Designing a minibinder against ThiS

A lone phenylalanine sits just ahead of the glycine-rich tail of ThiS, a thiamine biosynthesis protein from the Terrabacteria group and the target here. Beside it runs a stretch of sheet that mixes small hydrophobic side chains with glutamates. Every structure and binding outcome below comes from computation, not from measurement.

Target sequence: MKINGQTAELVKTITLEEFLIEKNYNLSRIAVELNGVIVPKGKFAGIVLNDADCLEIVSFVGGG

Starting binder sequence: MSERARYEITKALEGSADRMKKAKDKKAYLLSVRNEIARYVPARRADRIMLVLLRAFVVYGEISKEEGQLFKNIVEEVAKENQ

Backbone model:
């Protein structure tokens, strides 16, 4: 899959929400575009990532 | 992208929805944010980041659809002018 323009490999089945939490993103203050479509914040848990996905993550609130 | 670059870009984008709506010169403001991001990533990436953010602001209700289109057109102008 691609994340922010760089190739990445999924090592396990994971939801978008789980992925973002693992990467320490603040879910209330990020923008996520999946395959050209903005993901509403309430929908992260309902999306399972796959190897064909293209993900753009923009953070606009600094840590914690 | 480095940890410092990610941090600095996040700081540049903080509060930007409110500031772009209130800016008297919206093109100058959007150019300033784009140029701050471009200090840390290639210009193509900075322009991509701006467009993703604007679309997200519309979806998340931070700006109206009309404002989103206006700002998107400005970001595209800025990208062409700074190739």

The 83-residue binder lays its fourth helix across the sheet, while its first helix meets the target near that phenylalanine, Phe60. Each candidate carries one substitution and is compared with the template, the leading design at that point.

1. V52M changes the binder's Val52, which rests on the fourth helix against target Glu33, Glu56 and Val58. The calculation has no real preference, so the template stays. Methionine also reaches target Ala31, Val32 and Ile38, but binder Arg45 loses contact with target Asn4, and binder Arg48 with target Glu56. The gains and losses may cancel.

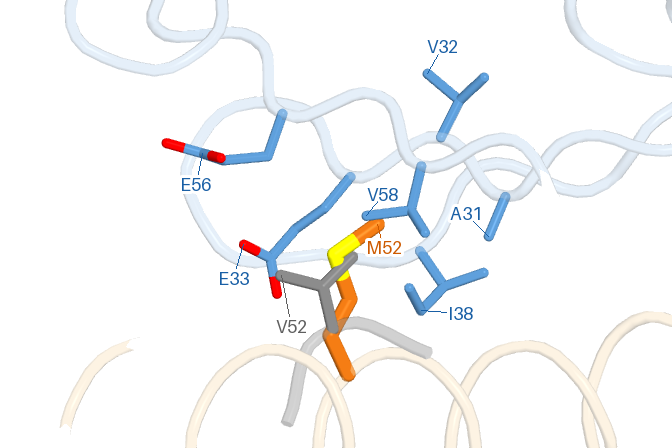
V52M near target Ala31, Glu33, Glu56 and Val58, with the old side chain gray, the new one orange and target residues blue. Throughout, dashed lines are the polar contacts of just the one model drawn; the text follows the consensus of the predictions, so the two can differ.

2. R48W replaces a binder arginine that forms salt bridges with target Glu33 and Glu56. The candidate underperforms in silico. Tryptophan still leans against Glu56, but a neutral ring cannot pair with a carboxylate, which probably explains the drop.

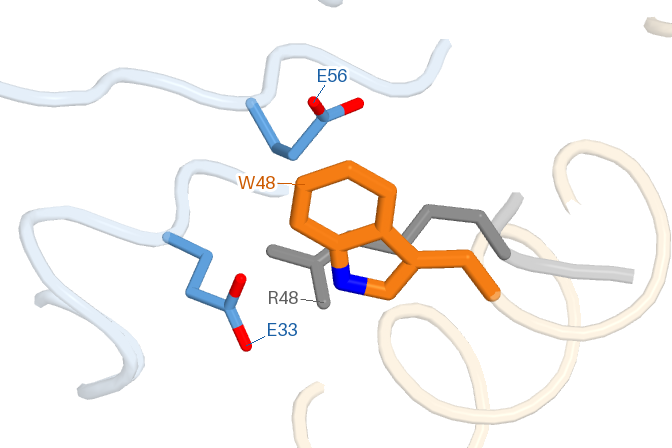
R48W beside target Glu33 and Glu56.

3. Y60K alters binder Tyr60, which touches target Ala31, Ile38, Pro40 and Lys41 and hydrogen-bonds to the backbone of Val32 and Val39. The calculation strongly disfavors it, and no reliable binding arrangement emerges. A flexible, charged chain is probably a poor stand-in for a flat ring, particularly near the target's own Lys41.

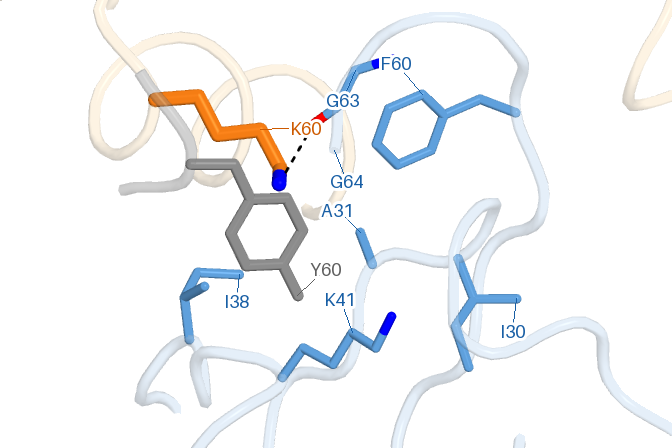
Y60K with target Ala31, Ile38, Lys41 and Phe60.

4. V52L puts leucine in place of the binder valine that meets target Glu33, Glu56 and Val58. It performs about as well as the template in silico and is not adopted. Leucine keeps those neighbors and adds target Ile38, so this design seems to have room for a larger side chain without profiting from it.

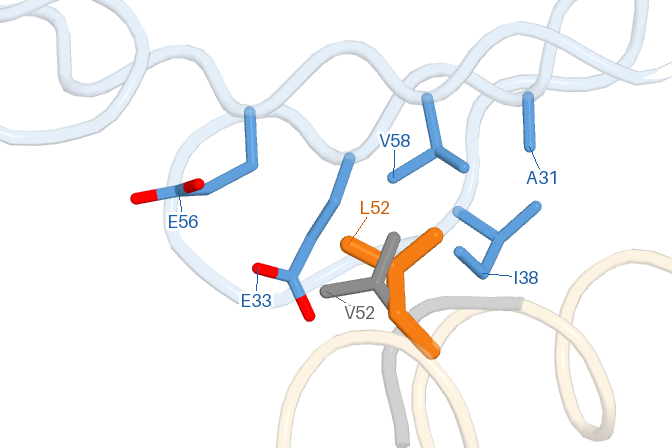
V52L among target Glu33, Ile38, Glu56 and Val58.

5. F57Y adds a hydroxyl to binder Phe57, whose ring lies against target Phe60. This candidate is favored by the calculation and becomes the template. The ring contact persists, while binder Tyr60 loses its backbone hydrogen bonds and its contact with target Pro40. These changes do not explain the gain, though a hydroxyl may suit a partly exposed ring.

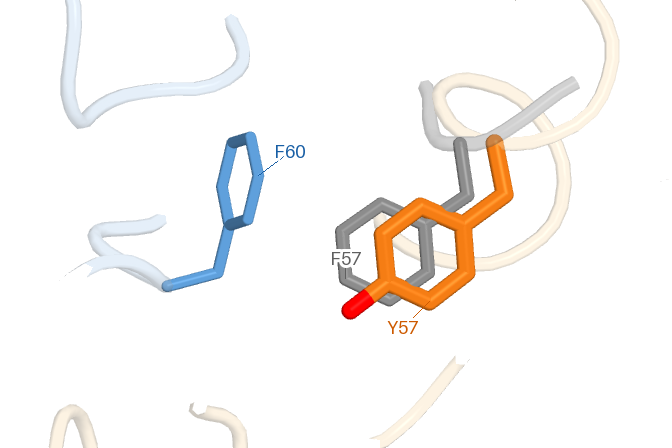
F57Y next to target Phe60.

6. V52M is now made alongside binder Tyr57, with Val52 still against target Glu33, Glu56 and Val58. Here it underperforms in silico. Methionine spreads as before, and binder Tyr60 regains its backbone hydrogen bonds, but binder Arg45 and Arg48 again let go of target Asn4 and Glu56, respectively. The same losses were tolerated in candidate 1, so they cannot be the whole explanation.

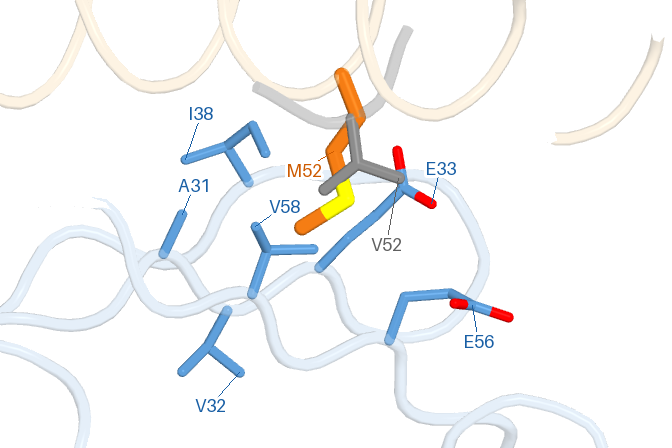
V52M with target Ala31, Val32, Glu33, Ile38, Glu56 and Val58.

7. L53F enlarges binder Leu53, another neighbor of target Phe60. The result is heavily disfavored by the calculation. The new ring touches Phe60, but binder Leu13 no longer does, and small gains at binder Ala56 and Tyr60 do not compensate. The extra bulk probably crowds the cluster around the target's ring.

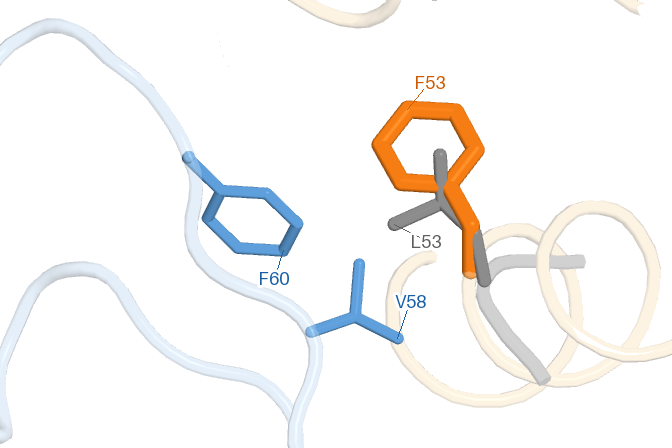
L53F near target Val58 and Phe60.

8. Y60F removes the hydroxyl from binder Tyr60, which in this template touches target Ala31, Ile38, Lys41 and Phe60. The candidate underperforms in silico. Phenylalanine keeps the hydrophobic partners but loses Lys41, suggesting that the polar tip contributes something the ring alone cannot.

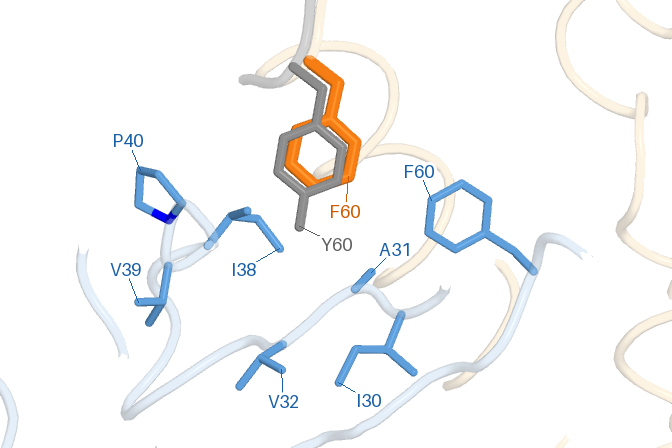
Y60F with target Ala31, Ile38 and Phe60.

9. T10V acts on the binder's first helix, where Thr10 currently meets target Ser59, Phe60 and Val61. It outperforms the template in silico and is carried forward. Valine touches Ser59 and Val61, though no longer Phe60. It has nearly the shape of threonine, so the likely benefit is a methyl in place of a hydroxyl beside a largely nonpolar loop.

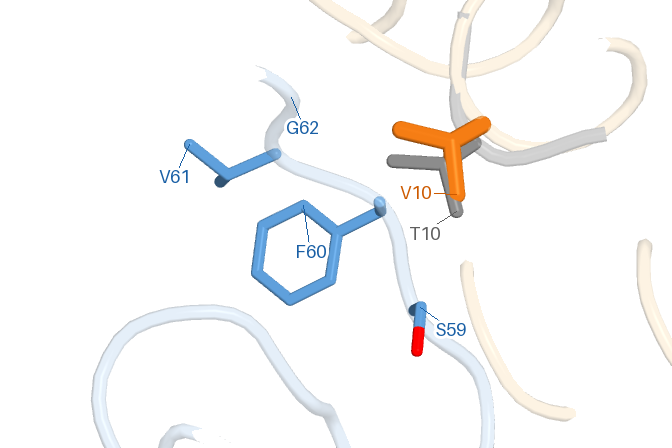
T10V beside target Ser59, Phe60 and Val61.

10. V52M is applied to the template carrying Val10 and Tyr57, where binder Val52 has its usual partners, target Glu33, Glu56 and Val58. The calculation disfavors it by a wide margin. Methionine again broadens its reach and binder Tyr60 recovers backbone hydrogen bonds, but binder Arg48 loses its salt bridge to Glu33 and its close fit against Glu56. The longer side chain may be displacing that arginine.

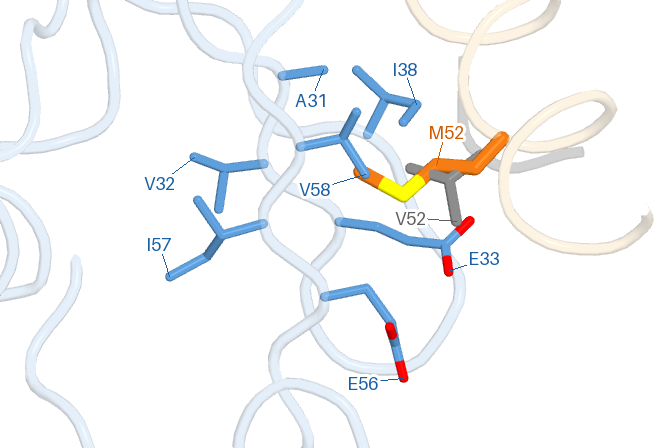
V52M among target Ala31, Glu33, Ile38, Glu56 and Val58.

11. Y57R exchanges the binder ring that lies against target Phe60 for a long, charged side chain. In silico, the candidate falls far short of the template. Arginine only grazes Phe60, and binder Leu13 loses its contact there too. An aromatic residue probably helps hold this hydrophobic cluster together.

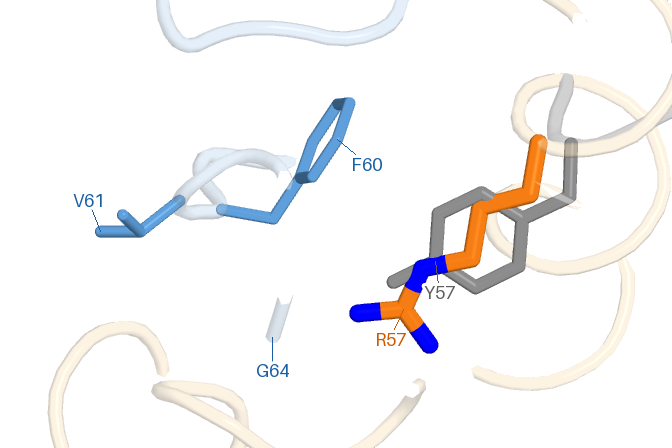
Y57R near target Phe60, Val61 and Gly64.

12. Y60L swaps binder Tyr60, now touching target Ala31, Lys41 and Phe60, for leucine. It is strongly disfavored by the calculation, which cannot place the binder with confidence. Taken with the lysine and phenylalanine results, this suggests that being hydrophobic is not enough: the ring matters most, and the hydroxyl adds to it.

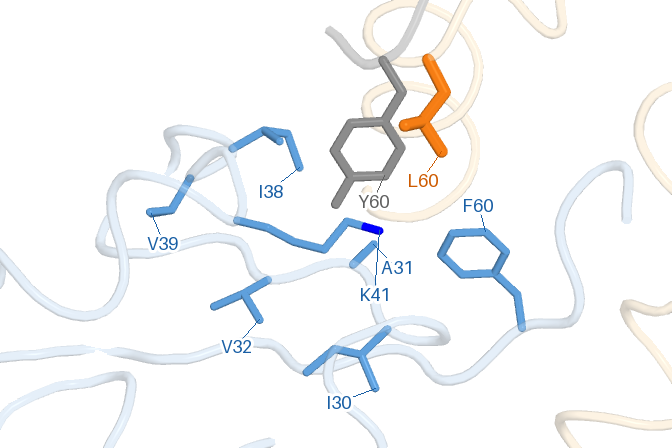
Y60L with target Ala31, Ile38, Lys41 and Phe60.

13. A38K changes binder Ala38, on the third helix, which has no lasting contact with the target. The calculation favors it, making it the new template. Lysine makes no lasting contact either. Elsewhere, binder Val10 picks up target Phe60 and binder Arg48 loses its salt bridge to target Glu33. The contacts offer no clear explanation, and the effect may be indirect, through the binder's fold or charge.

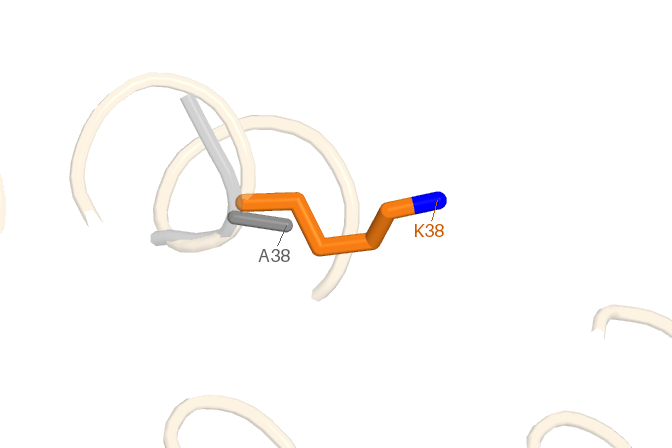
A38K, with no target residue close enough to be drawn.

14. V52M is tested with binder Lys38 in place, again replacing the valine against target Glu33, Glu56 and Val58. It underperforms badly in silico. Methionine and binder Tyr60 gain their familiar contacts, while binder Leu13 leaves target Phe60, Arg45 leaves target Asn4, and Arg48 fits less closely against target Glu56. Methionine may shift the whole binder in a way the later templates tolerate less well than the start.

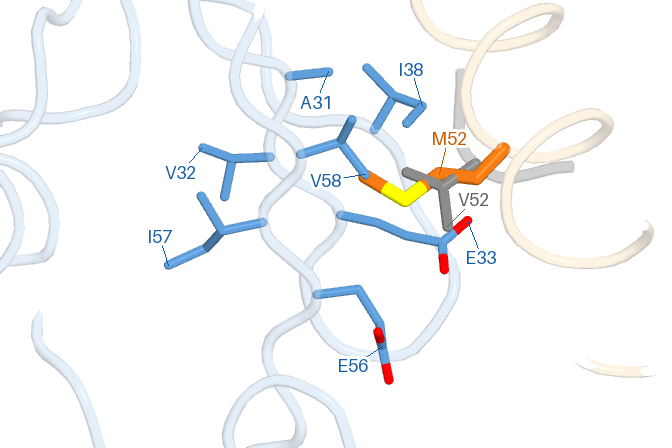
V52M with target Val32, Glu33, Ile38, Glu56 and Val58.

15. R45A shortens binder Arg45, which sits early in the fourth helix, touches target Asn4 and forms a salt bridge with target Glu56. The calculation comes out strongly against it, and the modelled complex becomes unreliable. Alanine has neither the charge nor the length for that pairing, which probably anchors this end of the helix.

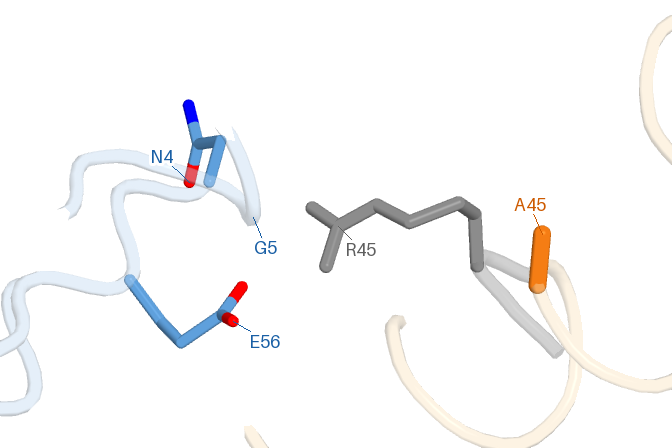
R45A near target Asn4, Gly5 and Glu56.

16. Y57F returns binder Tyr57, still against target Phe60, to its original identity. The reversal is disfavored by the calculation, in agreement with candidate 5. The ring contact remains, binder Arg48 regains target Glu33, and binder Leu53 reaches target Val58. However, binder Glu14 loses its hold on target Val61 and Gly62, hinting that the hydroxyl helps position the binder against the tail.

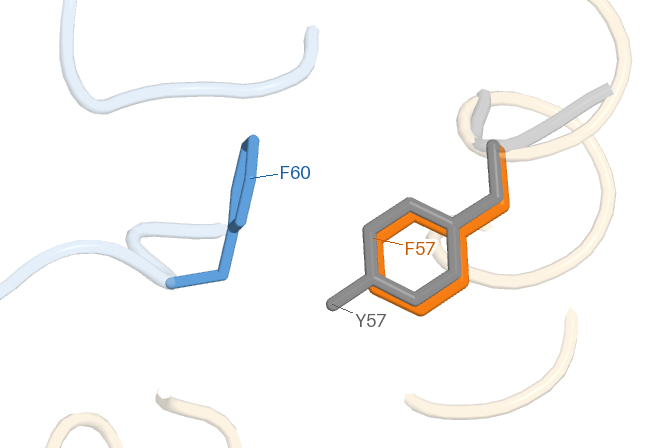
Y57F against target Phe60.

17. R45H offers histidine in place of the binder arginine that engages target Asn4 and Glu56. The candidate greatly underperforms in silico, with no dependable binding geometry. Histidine is polar but shorter and mostly uncharged at neutral pH, so, like alanine, it probably cannot sustain the salt bridge.

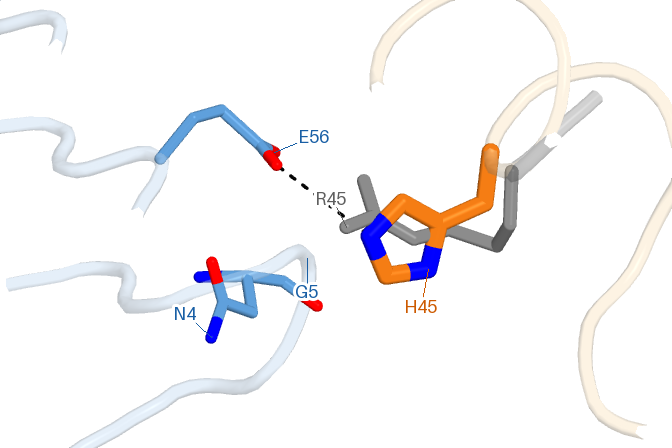
R45H beside target Asn4, Gly5 and Glu56.

18. A56G removes the methyl group with which binder Ala56 touches target Ile38. The calculation disfavors the change. Glycine makes only glancing contact with target Ala31 and Ile38. A few contacts form elsewhere along the helix, but binder Val10 loses target Phe60 and binder Glu14 loses its hydrogen bond to target Gly62. Glycine likely leaves a small gap and makes the helix less stable.

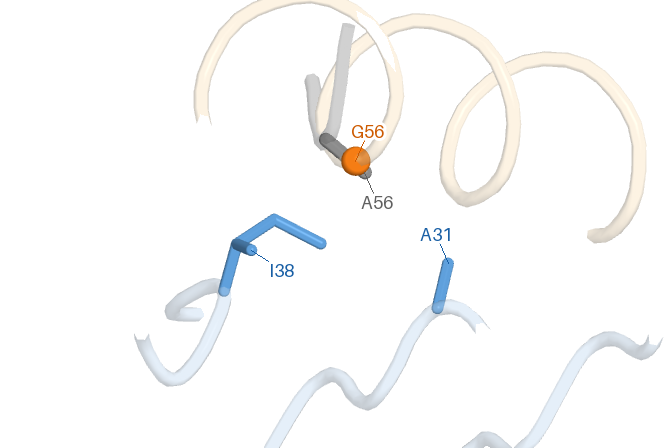
A56G near target Ala31 and Ile38.

19. E14P alters binder Glu14, in the loop after the first helix, where it touches target Val61 and hydrogen-bonds to the backbone of Gly62. This candidate is sharply disfavored by the calculation and yields no trustworthy placement. Proline lacks a polar side chain and restricts the backbone, so a lost hydrogen bond, a distorted loop or both may be responsible.

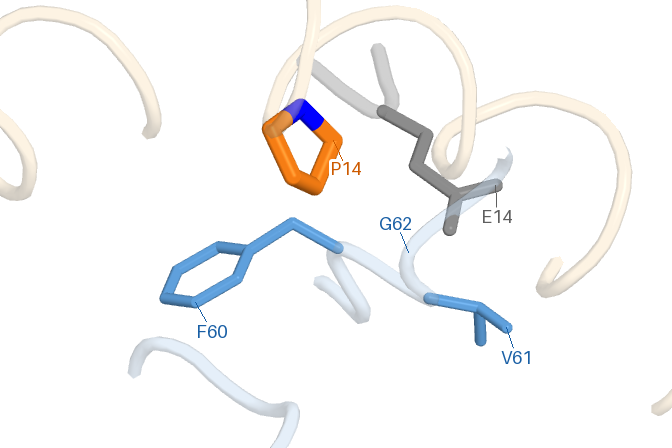
E14P with target Phe60, Val61 and Gly62.

The best design overall is candidate 13, which carries T10V/A38K/F57Y. It far outperforms the starting design in silico, and its interface is predicted with confidence.

Final binder sequence: MSERARYEIVKALEGSADRMKKAKDKKAYLLSVRNEIKRYVPARRADRIMLVLLRAYVVYGEISKEEGQLFKNIVEEVAKENQ

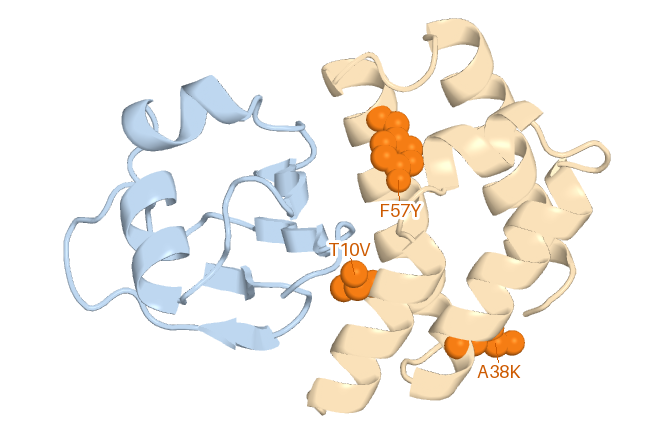
The final complex, with the target pale blue, the binder pale orange and the side chains that differ from the start shown as orange spheres.

What the predictions favor against this target begins with a snug hydrophobic cluster around its Phe60, supplied by binder Val10, Leu13, Leu53, Tyr57 and Tyr60. They prefer tyrosine to phenylalanine at binder positions 57 and 60, and valine to threonine at position 10. Binder Glu14 extends the interface to target Val61 and Gly62. Lysine is favored at binder position 38, away from the interface, for reasons that remain unclear.

Across the sheet, the modelled interface uses compact nonpolar side chains: binder Ile49 and Val52 over target Val58, and binder Ala56 and Val59 over target Ile38. The target's glutamates call for long, positively charged partners, with binder Arg45 and Arg48 at Glu56 and Arg55 at Glu33. Of the arginines tested, Arg45 looks the harder to replace.

The predictions argue against giving up the binder's rings at 57 and 60 or its arginines at 45 and 48, and against phenylalanine at 53, glycine at 56 and proline at 14. Methionine at 52 is also best avoided: it touches more of the target in every template, yet is never favored.